# Shaping a minibinder against a Ponticaulis transcriptional regulator

The starting design is a helical minibinder of 79 residues that lies against a largely helical surface of its target, a transcriptional regulator from Ponticaulis.

Target sequence: MTSVDKYTIELEKTLKGFSALAQDTRLRTFCLLMKAGPDGLPAGKIANTLDVTPNKLTAHLNVLTDADLLNVERQGRNMIYSVNRDEIATLMRRFTENCCEGAPECAGELVSEA

Starting binder: SLIDLVEEYAKAPDSEKEEVMKRIVRSAEEELKDEKSDKEMIWFFVAFAVVIAALDGGFSPELRKEIREAYKKARKANQ

The predicted pose of the binder on its target:
Amino acid sequence: MTSVDKYTIELEKTLKGFSALAQDTRLRTFCLLMKAGPDGLPAGKIANTLDVTPNKLTAHLNVLTDADLLNVERQGRNMIYSVNRDEIATLMRRFTENCCEGAPECAGELVSEA
Amino acid sequence: SLIDLVEEYAKAPDSEKEEVMKRIVRSAEEELKDEKSDKEMIWFFVAFAVVIAALDGGFSPELRKEIREAYKKARKANQ
């Protein structure tokens, strides 16, 4: 696998992470789980708090989990969701390296006037 | 809080999104001053702001400048 191939794969993972948060219910879910901390919440509690049907929430949780933004862990009968803090750190490294190669001035190009 | 503002952004109509984003950016900068703040999550949301600004041409030049400055501060805080 060449350096270019690795760069493309890392960029795709970065885009997948941010795309997963570009939807109202998923962003609200992520915020709720950030507030819940490392203990997380079961899916039923998330659905109830956000007033979203269980079926719709399951689909959104799958997108967030497939993007590696959430962990899911079995605790007894419950599946507990929490923010995947290690992957957040990794996503941020990919973002910096793929878009900016670590250079602060690169962010200016991303938000500069055209 | 920063998380509460991001939630507000998710709910806001398009006409209000720029004003809420300004509040997010300013809140992020204030939270960076606190040594006990969760700097990785602040950095994540500022990067999210950068990505949104890059993909959407709707933000004013003033807001784009504020996002750029917050990005520099947040990145430095995470070195």

Binder helix 3 occupies the middle of the site, a hydrophobic surface that includes target F18, L21, F30, M92 and F95. Helix 1 rests on target L27, C31 and M34 and forms salt bridges with target K35, while helix 4 meets the target around F95, A107 and V111.

All structures and binding changes here come from a computational assessment of predicted interfaces, not from measurement. Each mutant is built from and compared with the current lead, the best design so far.

## The central helix and its neighbors

The first mutant is F44M+V50K. Binder F44 sits among target F18, L21, F30, I88, L91 and M92, and binder V50 touches target F95, L110 and V111. The pair is expected to hurt, so the starting design remains the current lead. The mutant cannot be placed reliably on the target. Losing a buried ring could be responsible, as could bringing a charge to a nonpolar patch.

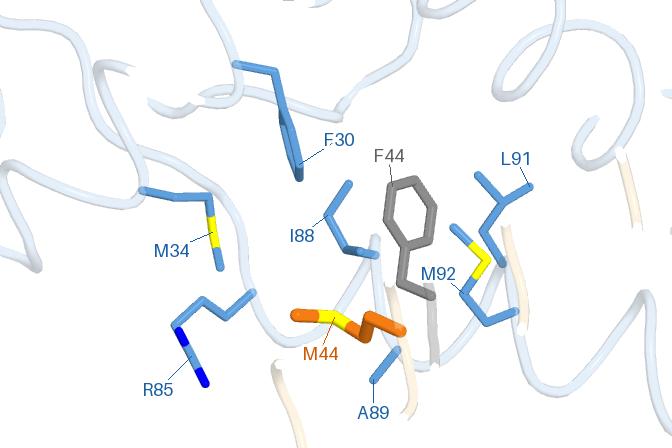
Binder swap F44M with target F30, M34, R85, I88, A89, L91 and M92, showing the old side chain in gray, the new one in orange and target residues in blue. Throughout, dashed lines are the polar contacts of just the one model drawn; the description keeps to bonds found in a majority of the models.

A10S+A47R changes binder A10, which touches target L27 and R28, and binder A47, which faces target F18, M92 and F95. This mutant is predicted to bind more weakly and is dropped. Its position is uncertain, but a long, charged arginine plausibly fits poorly where a methyl group meets hydrophobic side chains. The serine's effect cannot be separated out.

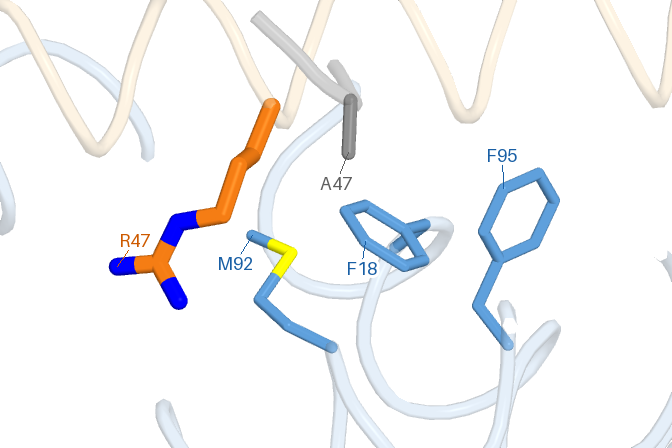
Binder swap A47R beside target F18, M92 and F95.

In D38Y+Y71A, the replaced binder residues are D38, a loop residue salt-bridged to target R85, and Y71, which leans on target F95 and A107. The swaps are predicted to be strongly deleterious and are not kept. No dependable arrangement emerges, perhaps because a charge pair and an aromatic contact disappear together.

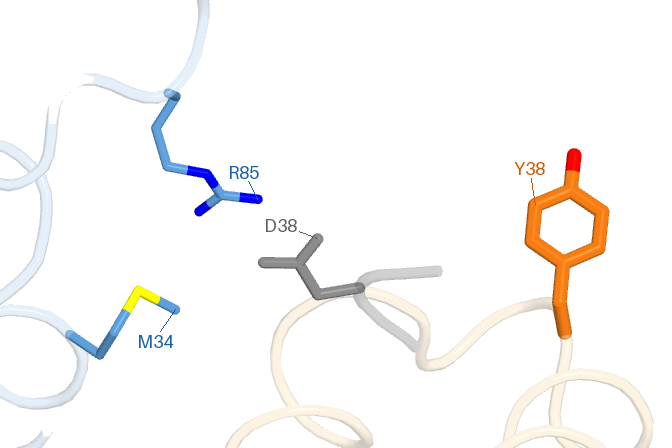
Binder swap D38Y near target M34 and R85, with the mutant laid onto the earlier design's pose.

Y71F+R75V alters helix 4. Binder Y71 touches target F95 and A107, while binder R75 hydrogen-bonds to the backbone of target G102 and A103. The combination is expected to help and becomes the current lead. F71 keeps the contact with target F95, V75 only grazes target G102, and binder E40 gains a contact with target A89. The hydroxyl and the backbone hydrogen bonds therefore seem dispensable. A plain ring may suit this nonpolar surface, though neither swap can be credited alone.

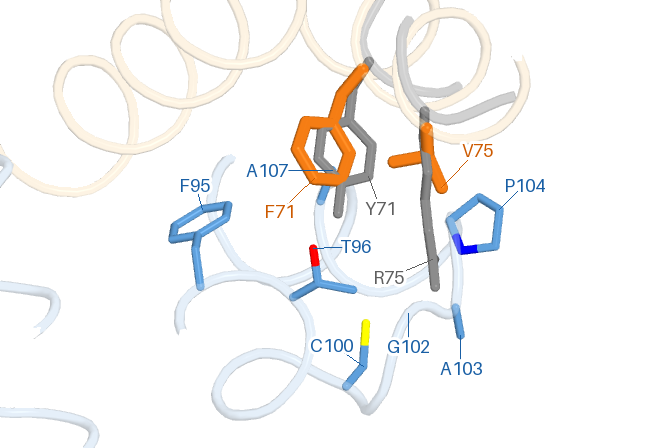
Binder swaps Y71F+R75V with target F95, T96, G102, A103 and A107.

Next comes V6I+M41Q. Binder V6 rests against target L27 and C31, and binder M41 reaches target F30, M34, R85 and I88. Much weaker binding is predicted, and the lead stands. The mutant has no clear placement. Glutamine is about as long as methionine, but its amide may be costly to bury in this mostly hydrophobic pocket, and isoleucine adds bulk on helix 1.

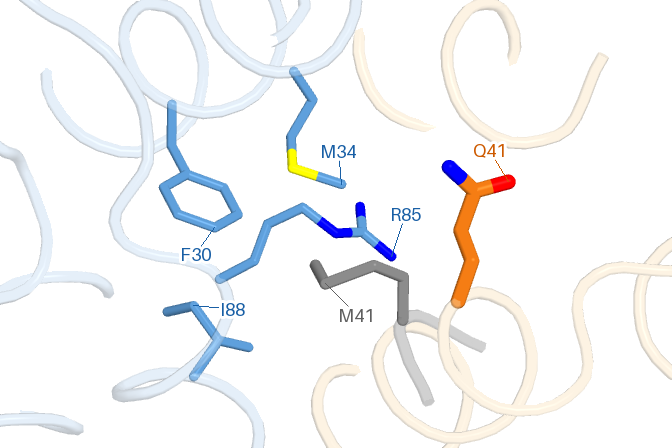
Binder swap M41Q among target F30, M34, R85 and I88.

## Around target F18 and F95

F48L+V50M acts on helix 3. In the current lead, binder F48 contacts target F18, L21 and L27, and binder V50 contacts target F95 and L110. Predicted to bind more tightly, this mutant takes over as the current lead. L48 retains target F18 and L21, and M50 retains target F95. With no new partners, the contacts do not explain the gain, although both positions stay hydrophobic and may simply fit better.

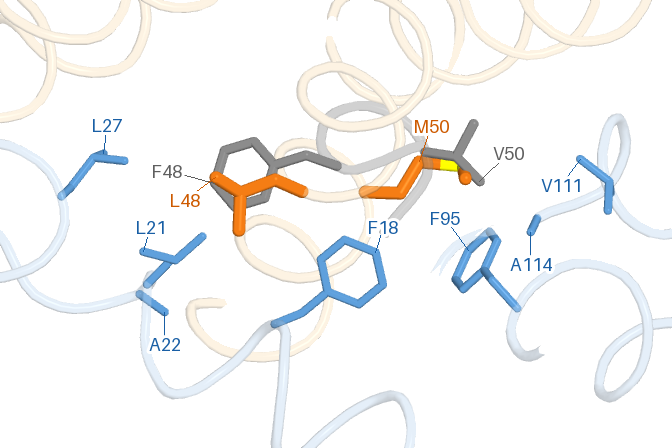
Binder swaps F48L+V50M with target F18, L21, L27, F95 and V111.

R68N+F71K replaces binder R68, which has no consistent target partner in this lead, and binder F71, which lies against target F95. The swaps are expected to hurt badly and are discarded. The new contacts cannot be read with confidence, but a charged lysine is probably a poor substitute for a ring beside target F95.

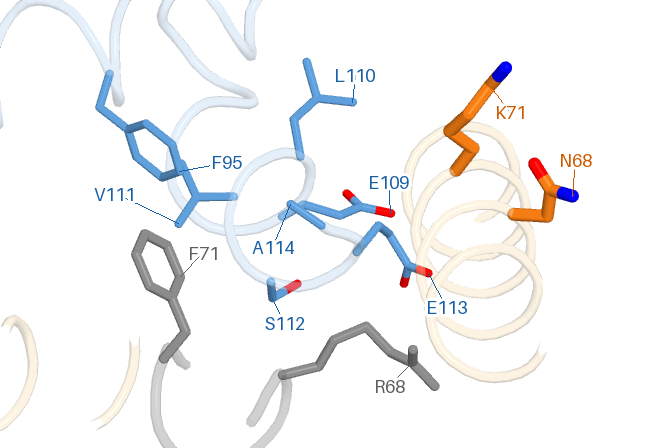
Binder swaps R68N+F71K near target F95, L110 and V111, with the mutant laid onto the earlier design's pose.

## The two ends of helix 3 and the flanking helices

In E40Q+M50F, the outgoing binder E40 forms a salt bridge with target R85 and touches target A89, while binder M50 meets target F95. The prediction is strongly deleterious, leaving the lead unchanged. Q40 only brushes target A89, F50 scarcely reaches target F95, and binder M41 loses target F30. Helix 3 appears less well seated, so a larger hydrophobic side chain need not bring more contact.

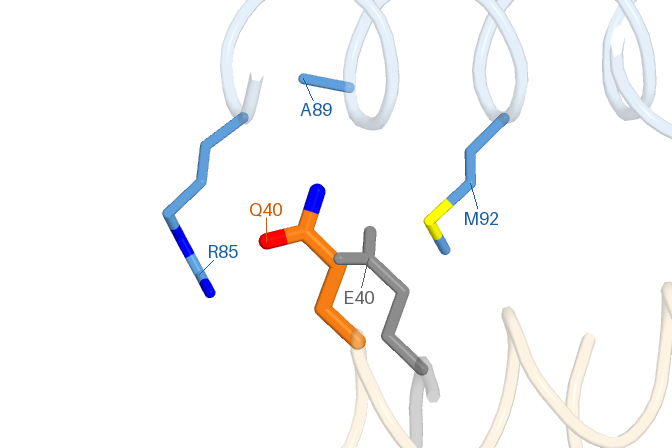
Binder swap E40Q beside target R85, A89 and M92.

E40D+W43F shortens the same binder glutamate, the partner of target R85 and A89, and shrinks binder W43, which covers target M92. This mutant is predicted to bind far more weakly and is set aside. F43 still touches target M92, but D40 makes no lasting contact. Aspartate may lack the reach, which would mean that keeping the charge is not enough.

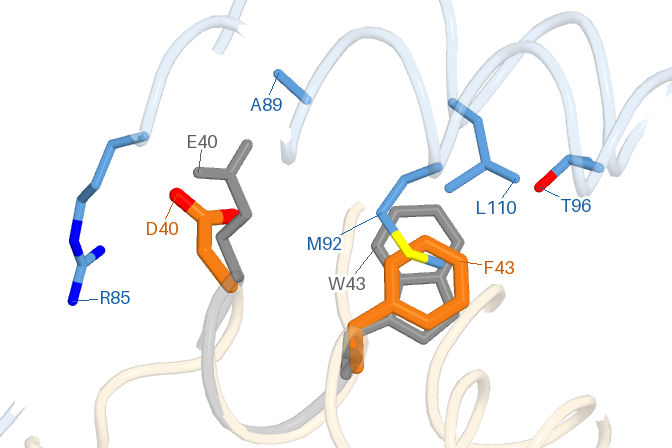
Binder swaps E40D+W43F with target R85, A89, M92 and T96.

E7D+F45H spans helices 1 and 3. Binder E7 touches target C31 and pairs with target K35, and binder F45 rests on target F30. The pair is expected to hurt greatly, so the lead is retained. The modelled complex is too uncertain to show contacts. A shorter acid might strain the salt bridge, and histidine offers a smaller, more polar ring to target F30.

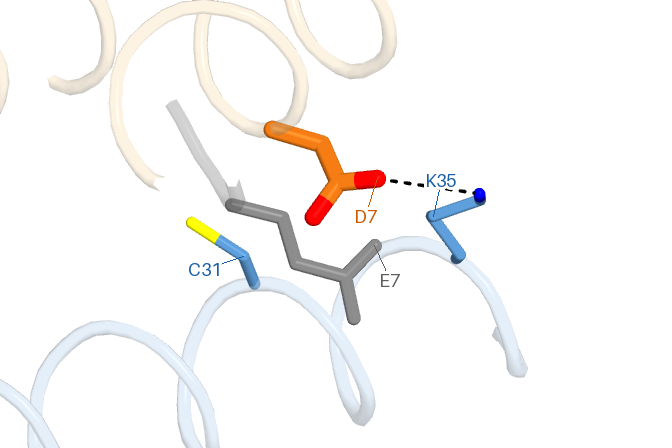
Binder swap E7D next to target C31 and K35.

R68S+F71L returns to helix 4, where binder R68 lacks a regular partner and binder F71 meets target F95. It is predicted to be highly deleterious and is not carried forward. S68 now touches target G108, and L71 touches target A107 instead of F95. Binder M50 and V75 pick up target V111 and P104, respectively, but binder E40, M41 and V51 lose target R85, F30 and L15. The binder seems to shift, trading central contacts for peripheral ones. Alanine, lysine and leucine at position 71 all accompany large predicted losses, which suggests that the ring matters, although each comes with a second swap.

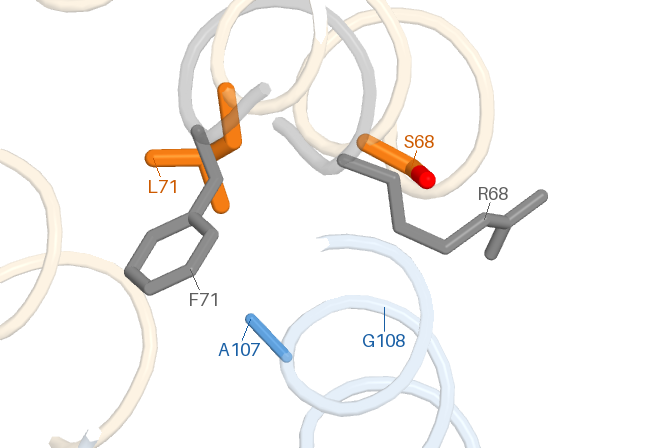
Binder swaps R68S+F71L near target A107 and G108, with the old binder laid onto the new pose.

M50V+V51D changes binder M50, beside target F95, and binder V51, against target L15 and F18. Binding is predicted to be much weaker, and both swaps are rejected. No trustworthy binding geometry results. Because valine at position 50 is tolerated in earlier leads, the likelier cause is an aspartate charge pressed against nonpolar side chains.

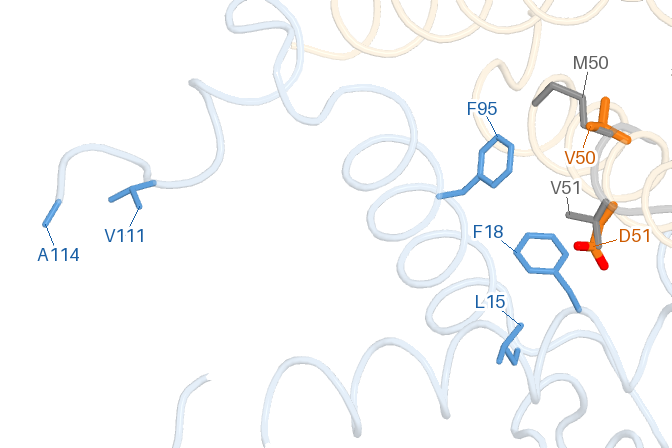
Binder swaps M50V+V51D with target L15, F18, F95 and V111.

V6I+W43F recombines swaps seen earlier. Binder V6 touches target L27 and C31, and binder W43 touches target M92. Together the swaps are expected to hurt, and the lead holds. Both new residues keep the old partners. Binder M50 and R68 gain target V111, binder F71 gains target A107, and binder V51 loses target L15, none of which clearly explains the result. The milder loss does hint that M41Q and E40D contribute to the larger ones above.

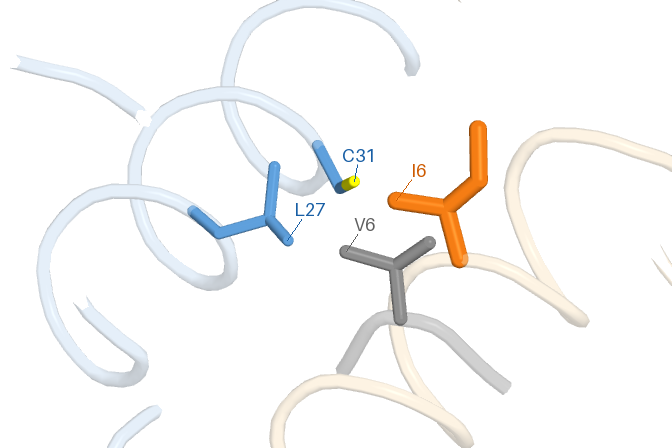
Binder swap V6I against target L27 and C31.

E40L+W43M removes the binder glutamate that pairs with target R85 and touches target A89, along with the binder tryptophan over target M92. The change is predicted to be beneficial, making this the current lead. L40 lies against target R85, I88, A89 and M92, and M43 keeps target M92, though binder M41 loses target R85. Broader nonpolar packing may more than repay the lost salt bridge, whereas glutamine and aspartate at position 40 give up contact without replacing it. W43M may also contribute.

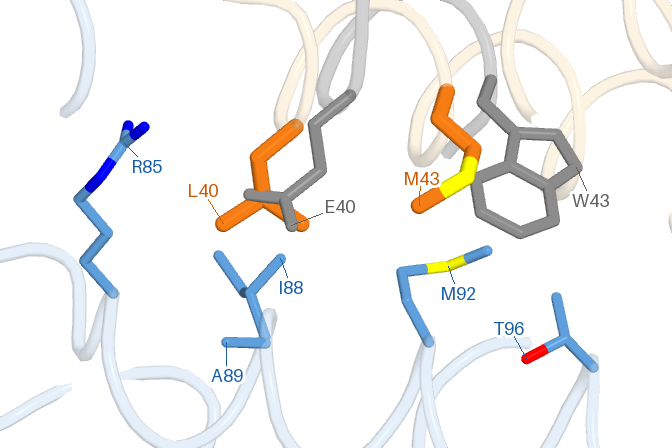
Binder swaps E40L+W43M among target R85, I88, A89, M92 and T96.

## The rim of the site

I3V+L40G trims binder I3, which touches target C31, M34 and K35, and binder L40, which spans target R85, I88, A89 and M92. The mutant is predicted to bind more weakly and is not adopted. V3 keeps target C31 and K35 but misses M34, G40 has no stable contact, and binder M41 loses target F30. Burying less nonpolar surface is the likely cost.

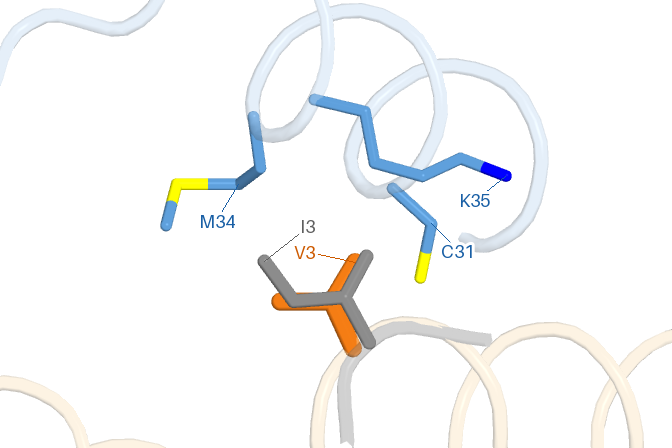
Binder swap I3V with target C31, M34 and K35.

In R64K+V75F, the original binder R64 rests on target V111, and binder V75 makes only glancing contact with target T96. The pair is predicted to be about neutral, so the current lead stays. K64 has no persistent partner, while F75 settles against target T96. A loss and a gain may cancel, or neither position may matter much.

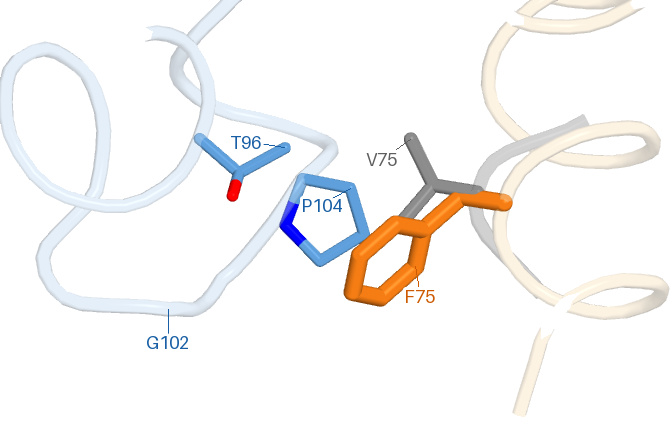
Binder swap V75F near target T96, G102 and P104.

## The whole interface

The best design carries E40L+W43M+F48L+V50M+Y71F+R75V. Its interface is modelled with confidence, and it is predicted to bind far more tightly than the starting design.

Final binder: SLIDLVEEYAKAPDSEKEEVMKRIVRSAEEELKDEKSDKLMIMFFVALAMVIAALDGGFSPELRKEIREAFKKAVKANQ

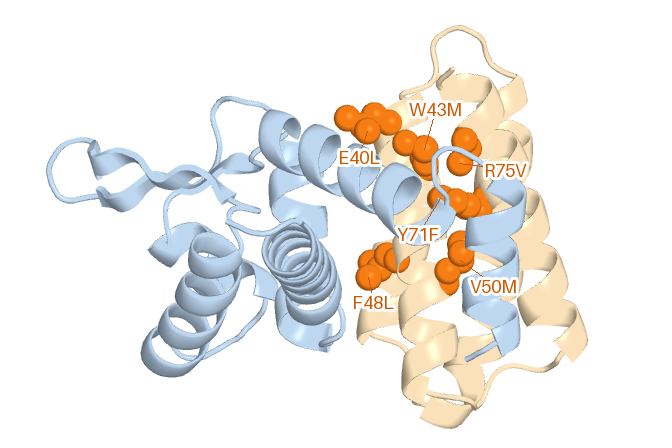
The whole final complex, with the target in pale blue, the binder in pale orange and the side chains that differ from the start as orange spheres.

The predictions favor a continuous hydrophobic face on binder helix 3, although paired swaps make each position's preference an inference. Binder L40 and M41 bring nonpolar side chains to the area around target I88, and binder M43 covers target M92. At the center, the favored designs keep a large ring at binder F44 and a small side chain at A47, with F45 against target F30. Binder L48 and V51 present aliphatic groups to target F18, and flexible M50 ends up against target V111.

On the flanks, the predictions favor an aromatic ring at binder position 71, facing target F95. They also favor leaving helix 1 as it starts, with I3 and V6 against target C31 and with D4 and E7 paired to target K35. Binder D38 keeps its salt bridge to target R85, while positions 64 and 75 appear more permissive.

The changes to avoid, by these predictions, are charged or polar residues within the hydrophobic face, loss of the ring at binder position 71, and side chains too short to reach their partners at binder positions 3, 7 and 40.